Client: What is the target, and where does the binder sit?

Consultant: It is a DUF1795 domain-containing protein from a Marinimicrobia bacterium, possibly just one domain of it. The site spans strand surfaces, neighboring loops and a helical stretch rich in charged residues.

Client: Here is the target sequence: MNMKRLPKYLFGVLSLFILTSGCENKPPPALSMASVRWVTYKNERVGYTLQYPVAYTLQTSQTGRDILFRHNGFPAMAINYTTKGEADERGLWADHKAAGEIKLADQSWKQYIYNHYDGPFYMRTVSYVIILDSKFLALEFRTQNEKADSLQQHILDSFALSR

And here is the starting design, an 82-residue minibinder: MIVLENDSVRVRKFDGWIEIGIKKERPPDYIFDLILELYKKFGLFPRIRKLKVDKNGRVKDMILEAYLFNISEELREFLKKL

Predicted complex (target, then binder):
Amino acid sequence: MNMKRLPKYLFGVLSLFILTSGCENKPPPALSMASVRWVTYKNERVGYTLQYPVAYTLQTSQTGRDILFRHNGFPAMAINYTTKGEADERGLWADHKAAGEIKLADQSWKQYIYNHYDGPFYMRTVSYVIILDSKFLALEFRTQNEKADSLQQHILDSFALSR
Amino acid sequence: MIVLENDSVRVRKFDGWIEIGIKKERPPDYIFDLILELYKKFGLFPRIRKLKVDKNGRVKDMILEAYLFNISEELREFLKKL
Repeated sequence: MNMKRLPKYLFGVLSLFILTSGCENKPPPALSMASVRWVTYKNERVGYTLQYPVAYTLQTSQTGRDILFRHNGFPAMAINYTTKGEADERGLWADHKAAGEIKLADQSWKQYIYNHYDGPFYMRTVSYVIILDSKFLALEFRTQNEKADSLQQHILDSFALSR
Repeated sequence: MIVLENDSVRVRKFDGWIEIGIKKERPPDYIFDLILELYKKFGLFPRIRKLKVDKNGRVKDMILEAYLFNISEELREFLKKL
């Protein structure tokens, strides 16, 4: 592309990206840990439990494999249970940047990081992935940092297999 | 999997996920306008999975994707008209 002849519309798009990536680009504020009331989510079909804030609303796929947790309408976290091929087809963690491993609940979780737009907002997503029954269970969080914040860490720490 | 296809758009639906492929050439502002409209009208948070522009900045290929569990009739009619 010759940058000298950028169309007017391309400049408009670039200006929006700059604005949405600045200090004014905010999803709803994260919940304060001191005020969180916790609810247990149990997925019997896949075989796990975790705690999430009561302020989140849930949407569950018909198969029970995918869960979206919204806070004030924004996608705060998601859980996906997929094959690698399905994750790749959907643009999930499978082609994101690997960012090491962590140990949680006696499992080694691979960590992935992806910077992207989420609607008009420039966001970071951190995914934590384990193998479970020959598929991949992924916990996906929207974050301002390259790792989970304290609220998200509590959710991760609460994870338990119920096989 | 394909739930809508015409000369302008190809929409694939997964369980909990939607992929919106734009088949016709579009001006550059189309990207922002479509993403914002999907966000404001339908509560979607689209991500750009694929974007191909020519030397003049025109959009040649674009794929948006988002969490979506059920396609409302209003959203389906909107996508048909893209």

What holds them together?

Consultant: All structures and binding effects here come from computation, not laboratory measurement. The binder's Phe45 lies against the target's Phe74, Pro75 and Phe121, and its Phe69 against Gln59, Thr60, Ser61 and Leu68. The binder's Asp15, Arg47, Arg49 and Tyr67 supply hydrogen bonds. Each design is compared with the parent, meaning the best design so far.

Client: What does the swap Phe45Tyr do in its binder loop?

Consultant: It ranks about level with the parent. Either ring touches the target's Gly73, Phe74, Pro75, Asp118 and Phe121, and the added hydroxyl finds no hydrogen-bond partner.

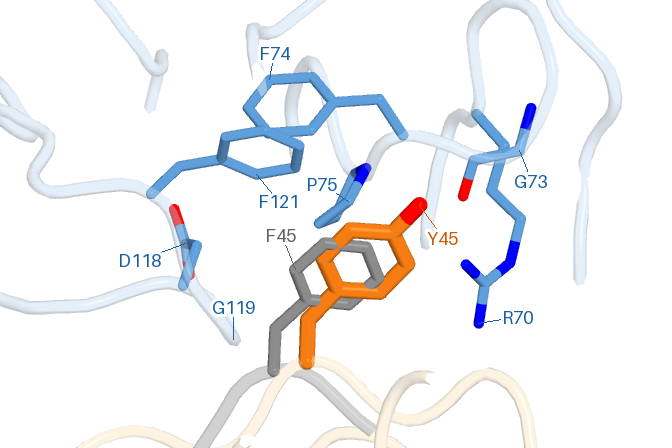
Phe45Tyr near the target's Phe74, Pro75 and Phe121, with the old side chain gray, the new one orange and target residues blue. The close-ups each come from a single predicted structure, whose polar contacts are dashed; the text counts only contacts that most of the models share.

Client: And Asp29Asn, in the binder's first helix?

Consultant: The predicted effect is neutral. Neither residue keeps a steady contact with the target, which may be why the charge matters little. The binder's Trp17 loses touch with the target's Leu92 at no evident cost.

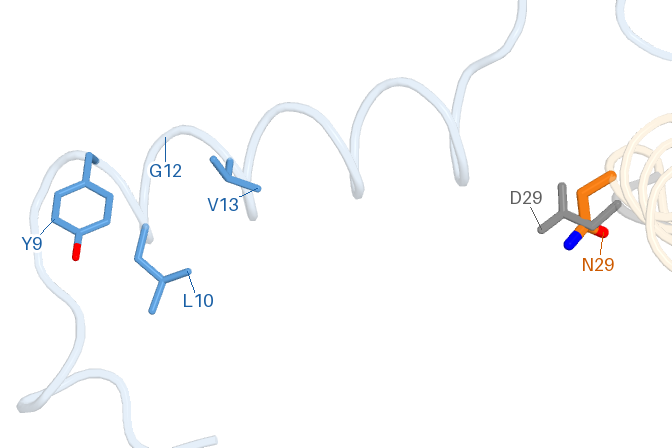
Asp29Asn with the target's Tyr9, Leu10 and Val13.

Client: How does Pro46Lys fare, in the loop beside Phe45?

Consultant: It ranks worse. Proline's backbone hydrogen-bonds to the backbone of the target's Gly119, whereas the lysine design cannot be placed reliably. A long, charged side chain may suit this close approach poorly.

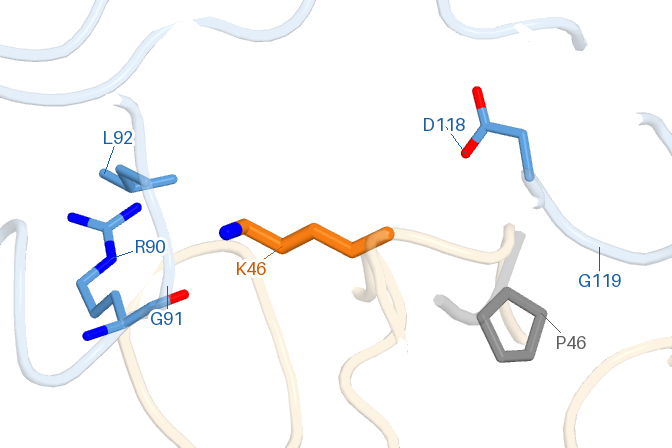
Pro46Lys laid onto the parent's pose, with the target's Leu92, Asp118 and Gly119.

Client: What about Pro46Val?

Consultant: The predicted effect is strongly positive, and this becomes the parent. The backbone bond to the target's Gly119 persists. The binder's Phe69 gains contact with the target's Asp66, while Trp17 loses the target's Leu92. Those small changes hardly explain the gain. Perhaps compact, branched valine supports an extended backbone without proline's constraint or lysine's length and charge.

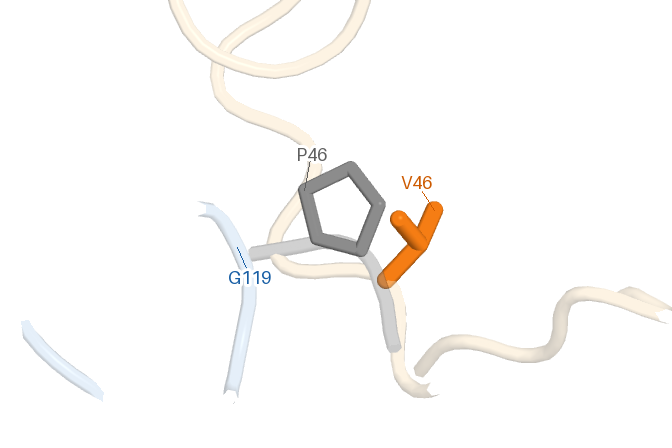
Pro46Val with the target's Gly119.

Client: With Val46 in place, what does Phe69Gln do in its loop?

Consultant: This design ranks far worse. Phenylalanine covers the target's Gln59, Thr60, Ser61, Asp66 and Leu68, but glutamine reaches only Gln59. The binder shifts, and its Asp15 loses hydrogen bonds to the target's Ser61 and Thr63. A flexible amide seems a poor substitute for a broad ring.

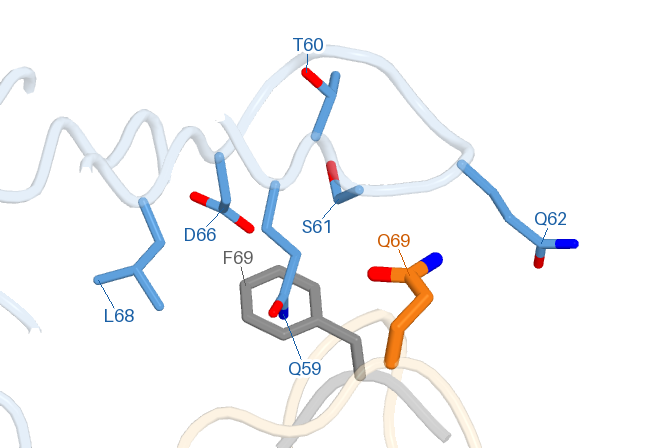
Phe69Gln with the target's Gln59, Ser61 and Leu68.

Client: And Asp15Gln, in another binder loop?

Consultant: The predicted effect is strongly negative. Aspartate hydrogen-bonds to the target's Ser61 and Thr63, and with glutamine no dependable binding arrangement emerges. The swap removes a negative charge near the target's Asp66, but a short carboxylate accepting bonds from those hydroxyls apparently matters more.

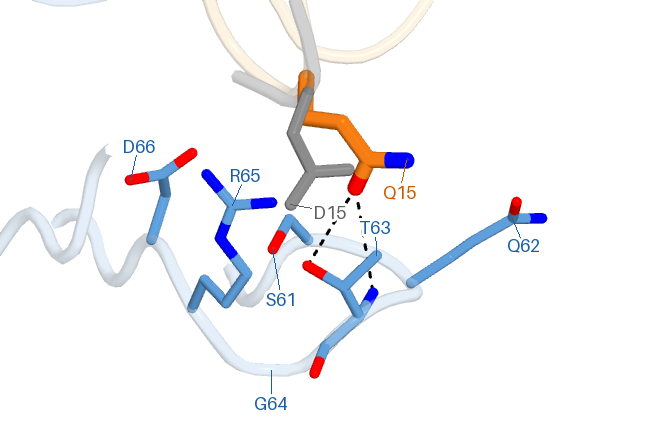
Asp15Gln with the target's Ser61, Thr63 and Asp66.

Client: What happens with the loop swap Asn70Asp?

Consultant: The ranking is essentially unchanged. Neither side chain engages the target consistently. A backbone hydrogen bond from the binder's Gly16 to the target's Asp66 disappears, so that bond looks dispensable.

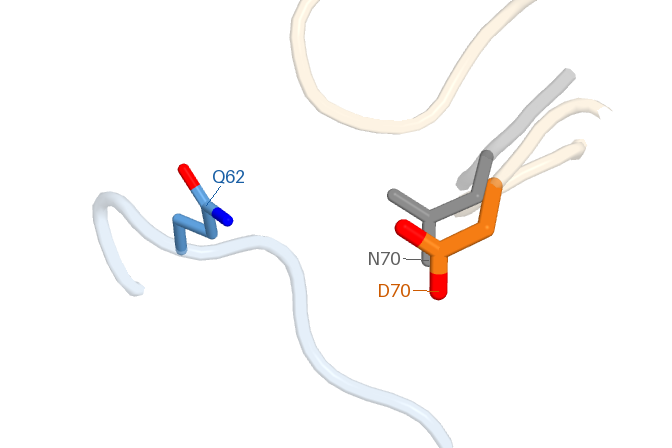
Asn70Asp with the target's Gln62.

Client: How about Phe69Leu?

Consultant: It ranks much worse. Of the target surface under the ring, leucine touches only Ser61. The Gly16 bond goes too, as does a salt bridge between the binder's Arg47 and the target's Glu140. Being hydrophobic is apparently not enough without the ring's reach and flat face.

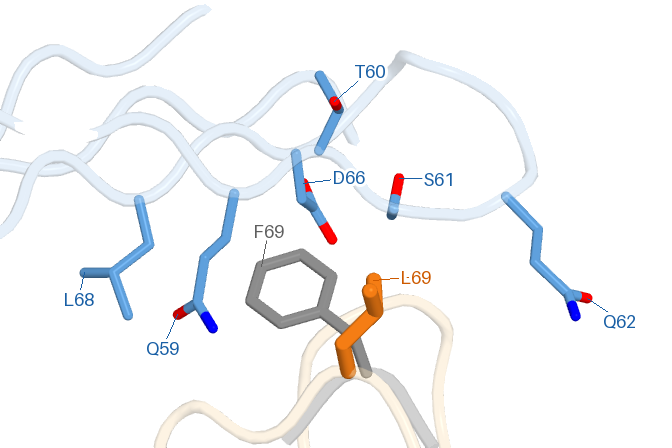
Phe69Leu with the target's Gln59, Ser61 and Leu68.

Client: And Phe69His?

Consultant: Here the predicted effect is large and negative. Phenylalanine's contacts across the target's strand surface give way to an uncertain placement of the binder. Histidine is flat, but probably too small and polar for this patch.

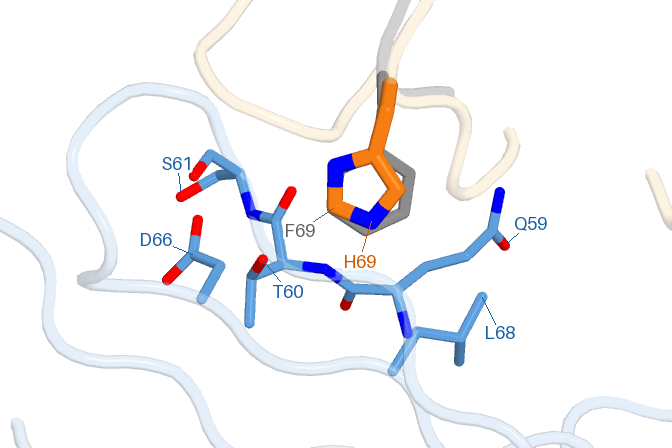
Phe69His with the target's Thr60, Ser61 and Leu68.

Client: What does Gly16Ser do, next to the binder's Asp15?

Consultant: It ranks much like the parent. Glycine bonds to the target's Asp66 through its backbone, and serine both hydrogen-bonds to that residue and rests against it. Elsewhere, the binder's Arg47 loses its salt bridge to the target's Glu140 but gains contact with Tyr114, and the binder's Phe69 loses Asp66. The exchanges seem to balance.

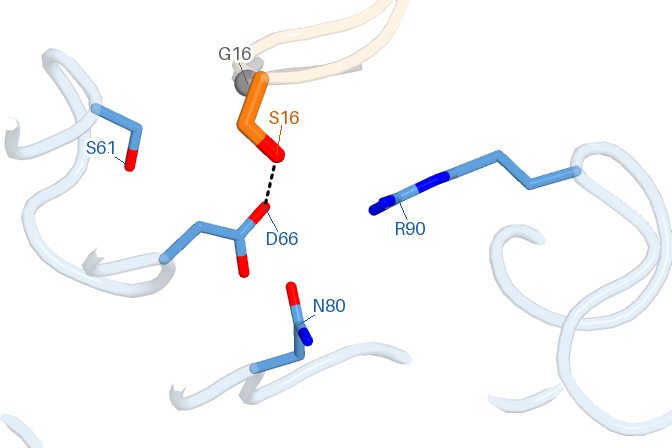
Gly16Ser with the target's Ser61 and Asp66.

Client: What about Phe45Tyr on the Val46 parent?

Consultant: This time it ranks far worse. Both rings touch the target's Phe74, Pro75, Asp118 and Phe121. The binder's Gly16 bond and Arg47 salt bridge are lost, but each also disappears in a neutral design, so the contacts leave the drop unexplained. A swap tolerated in one parent need not be tolerated in another.

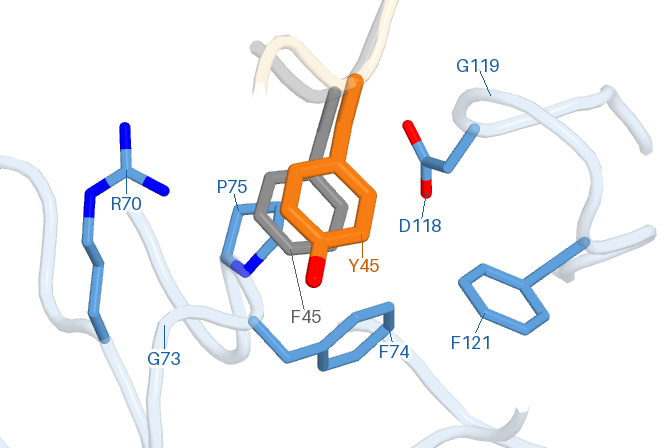
Phe45Tyr in the Val46 parent, with the target's Phe74, Pro75 and Phe121.

Client: How does Asp15His come out?

Consultant: Its predicted effect is heavily negative. Aspartate's bonds to the target's Ser61 and Thr63 have no clear replacement, because the complex cannot be modelled with confidence. Histidine can hydrogen-bond, but likely lacks the shape and charge this spot favors.

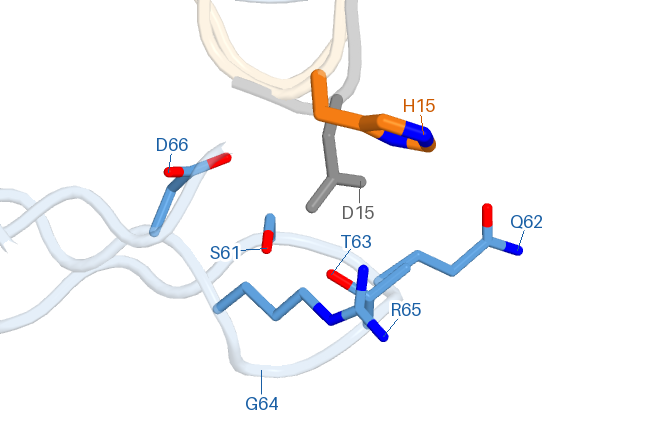
Asp15His with the target's Ser61, Thr63 and Asp66.

Client: And Arg49Gln, on the binder's fourth strand?

Consultant: That design ranks worse. Arginine hydrogen-bonds to the backbone of the target's Glu89 and Arg90 and lies along Arg90. Glutamine only grazes Glu89, and the binder shifts. Arginine's length and positive charge plausibly suit the backbone carbonyls of this acidic stretch.

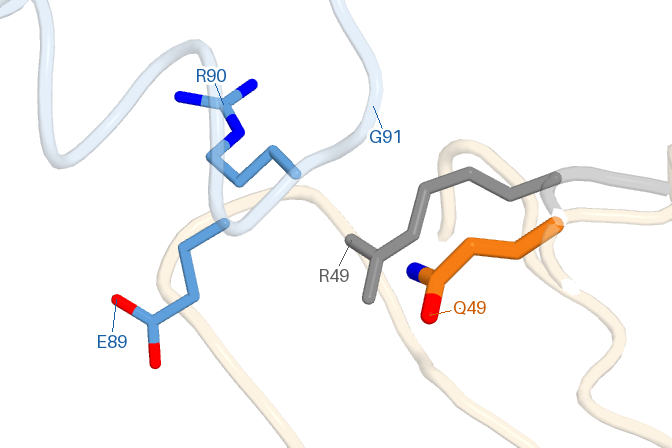
Arg49Gln with the target's Glu89, Arg90 and Gly91.

Client: What does Asp15Trp do?

Consultant: It ranks far worse than the parent. Where aspartate ties the loop to the target's Ser61 and Thr63, tryptophan leaves the binder without a trustworthy position. Like glutamine and histidine, it is larger and lacks the carboxylate, so size and charge cannot be separated as causes.

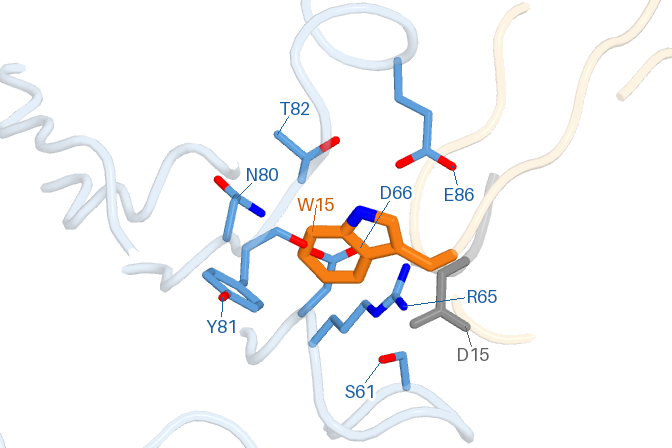
Asp15Trp laid onto the parent's pose, with the target's Ser61, Asp66 and Asn80.

Client: What about Glu65Ser, on the binder's fifth strand?

Consultant: The predicted effect is large and positive, making this the new parent. Glutamate scarcely meets the target's Arg90, whereas serine sits against it and hydrogen-bonds to its backbone. The binder shifts, its Trp17 gaining a bond to the target's Glu86 and its Asp15 a bond to the backbone of Gln62. Asp15 also moves clear of the like charge on Asp66. A small, neutral side chain may allow a closer fit beside the target's Glu86, Asp88 and Glu89.

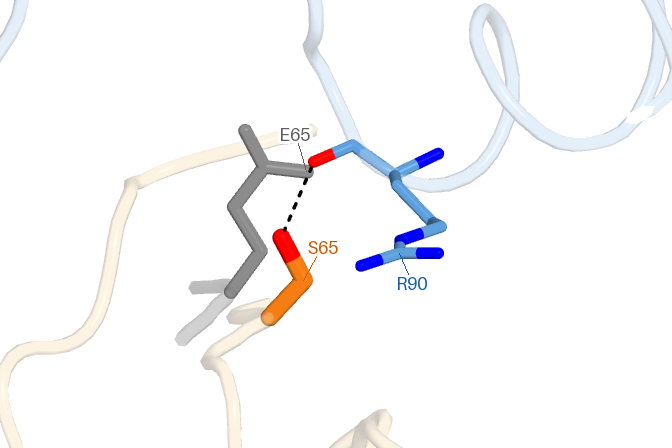
Glu65Ser with the target's Arg90.

Client: With Val46 and Ser65 carried forward, how does Phe69Tyr fare?

Consultant: It ranks much worse. Tyrosine keeps the target's Gln59, Thr60 and Leu68 and adds a hydrogen bond to the Gln59 backbone, but loses Ser61 and Asp66. The binder moves, and its Asp15 loses its bonds to the target's Ser61 and Thr63. Accommodating the hydroxyl seems to cost more than the new bond returns.

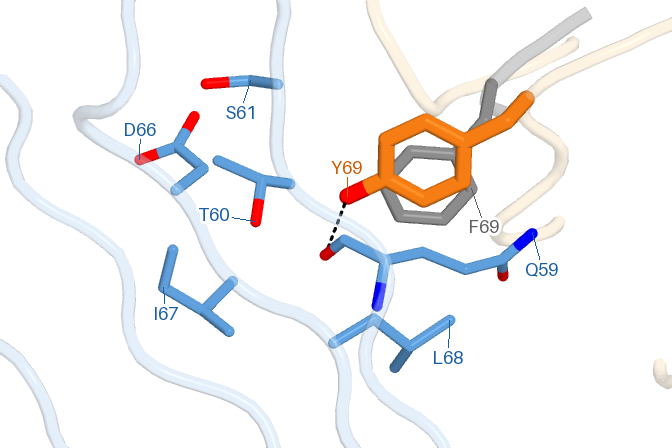
Phe69Tyr with the target's Gln59, Ser61 and Leu68.

Client: And Val53Lys, on the binder's fourth strand?

Consultant: The predicted effect is negligible, so the parent stays. Neither valine nor lysine makes lasting contact with the target, leaving the new charge little to act on.

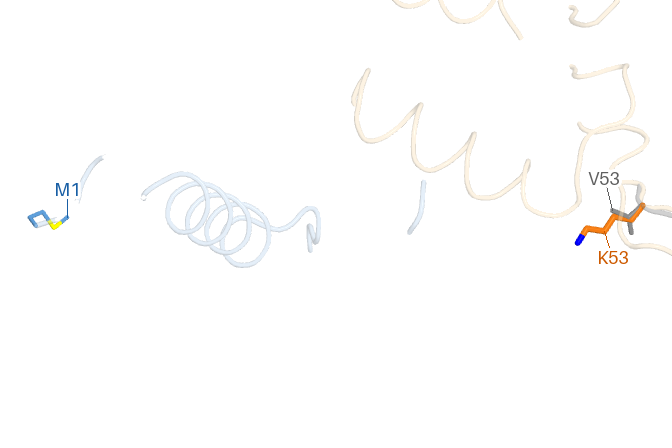
Val53Lys with the target's Met1.

Client: Which design is best overall?

Consultant: The one carrying Pro46Val and Glu65Ser. It ranks far better than the start, and its predicted interface is confident. Its sequence is: MIVLENDSVRVRKFDGWIEIGIKKERPPDYIFDLILELYKKFGLFVRIRKLKVDKNGRVKDMILSAYLFNISEELREFLKKL

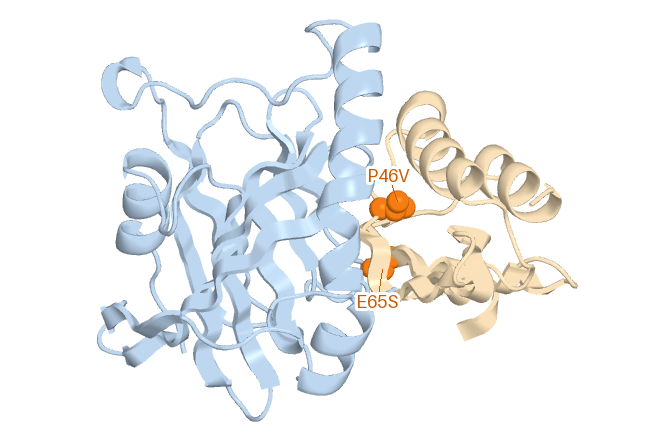
The whole final complex, with the target pale blue, the binder pale orange and side chains that differ from the start as orange spheres.

Client: So what does this target want from a binder?

Consultant: The predictions favor phenylalanine at binder position 69, spread over the target's Gln59 to Ser61 and Leu68, and aspartate at 15, bonded to Ser61 and Thr63. They favor phenylalanine at 45 against the target's Phe74, Pro75 and Phe121, and compact valine at 46, with its backbone paired to Gly119. By the target's acidic helical stretch, they prefer a long, positive arginine at 49 and a small serine at 65 that reaches the Arg90 backbone.

The binder's Trp17, Arg47 and Tyr67 add polar bonds, while its Phe32, Ile35, Leu36 and Tyr39 add nonpolar contact, though no swap tests them. Binder positions 16, 29, 53 and 70 tolerate the swaps tried without gain.

The predictions argue against smaller or more polar residues at 69, larger residues lacking the carboxylate at 15, lysine at 46, glutamine at 49 and glutamate at 65. They also disfavor adding a hydroxyl to the ring at 69, or to the ring at 45 once Val46 is present.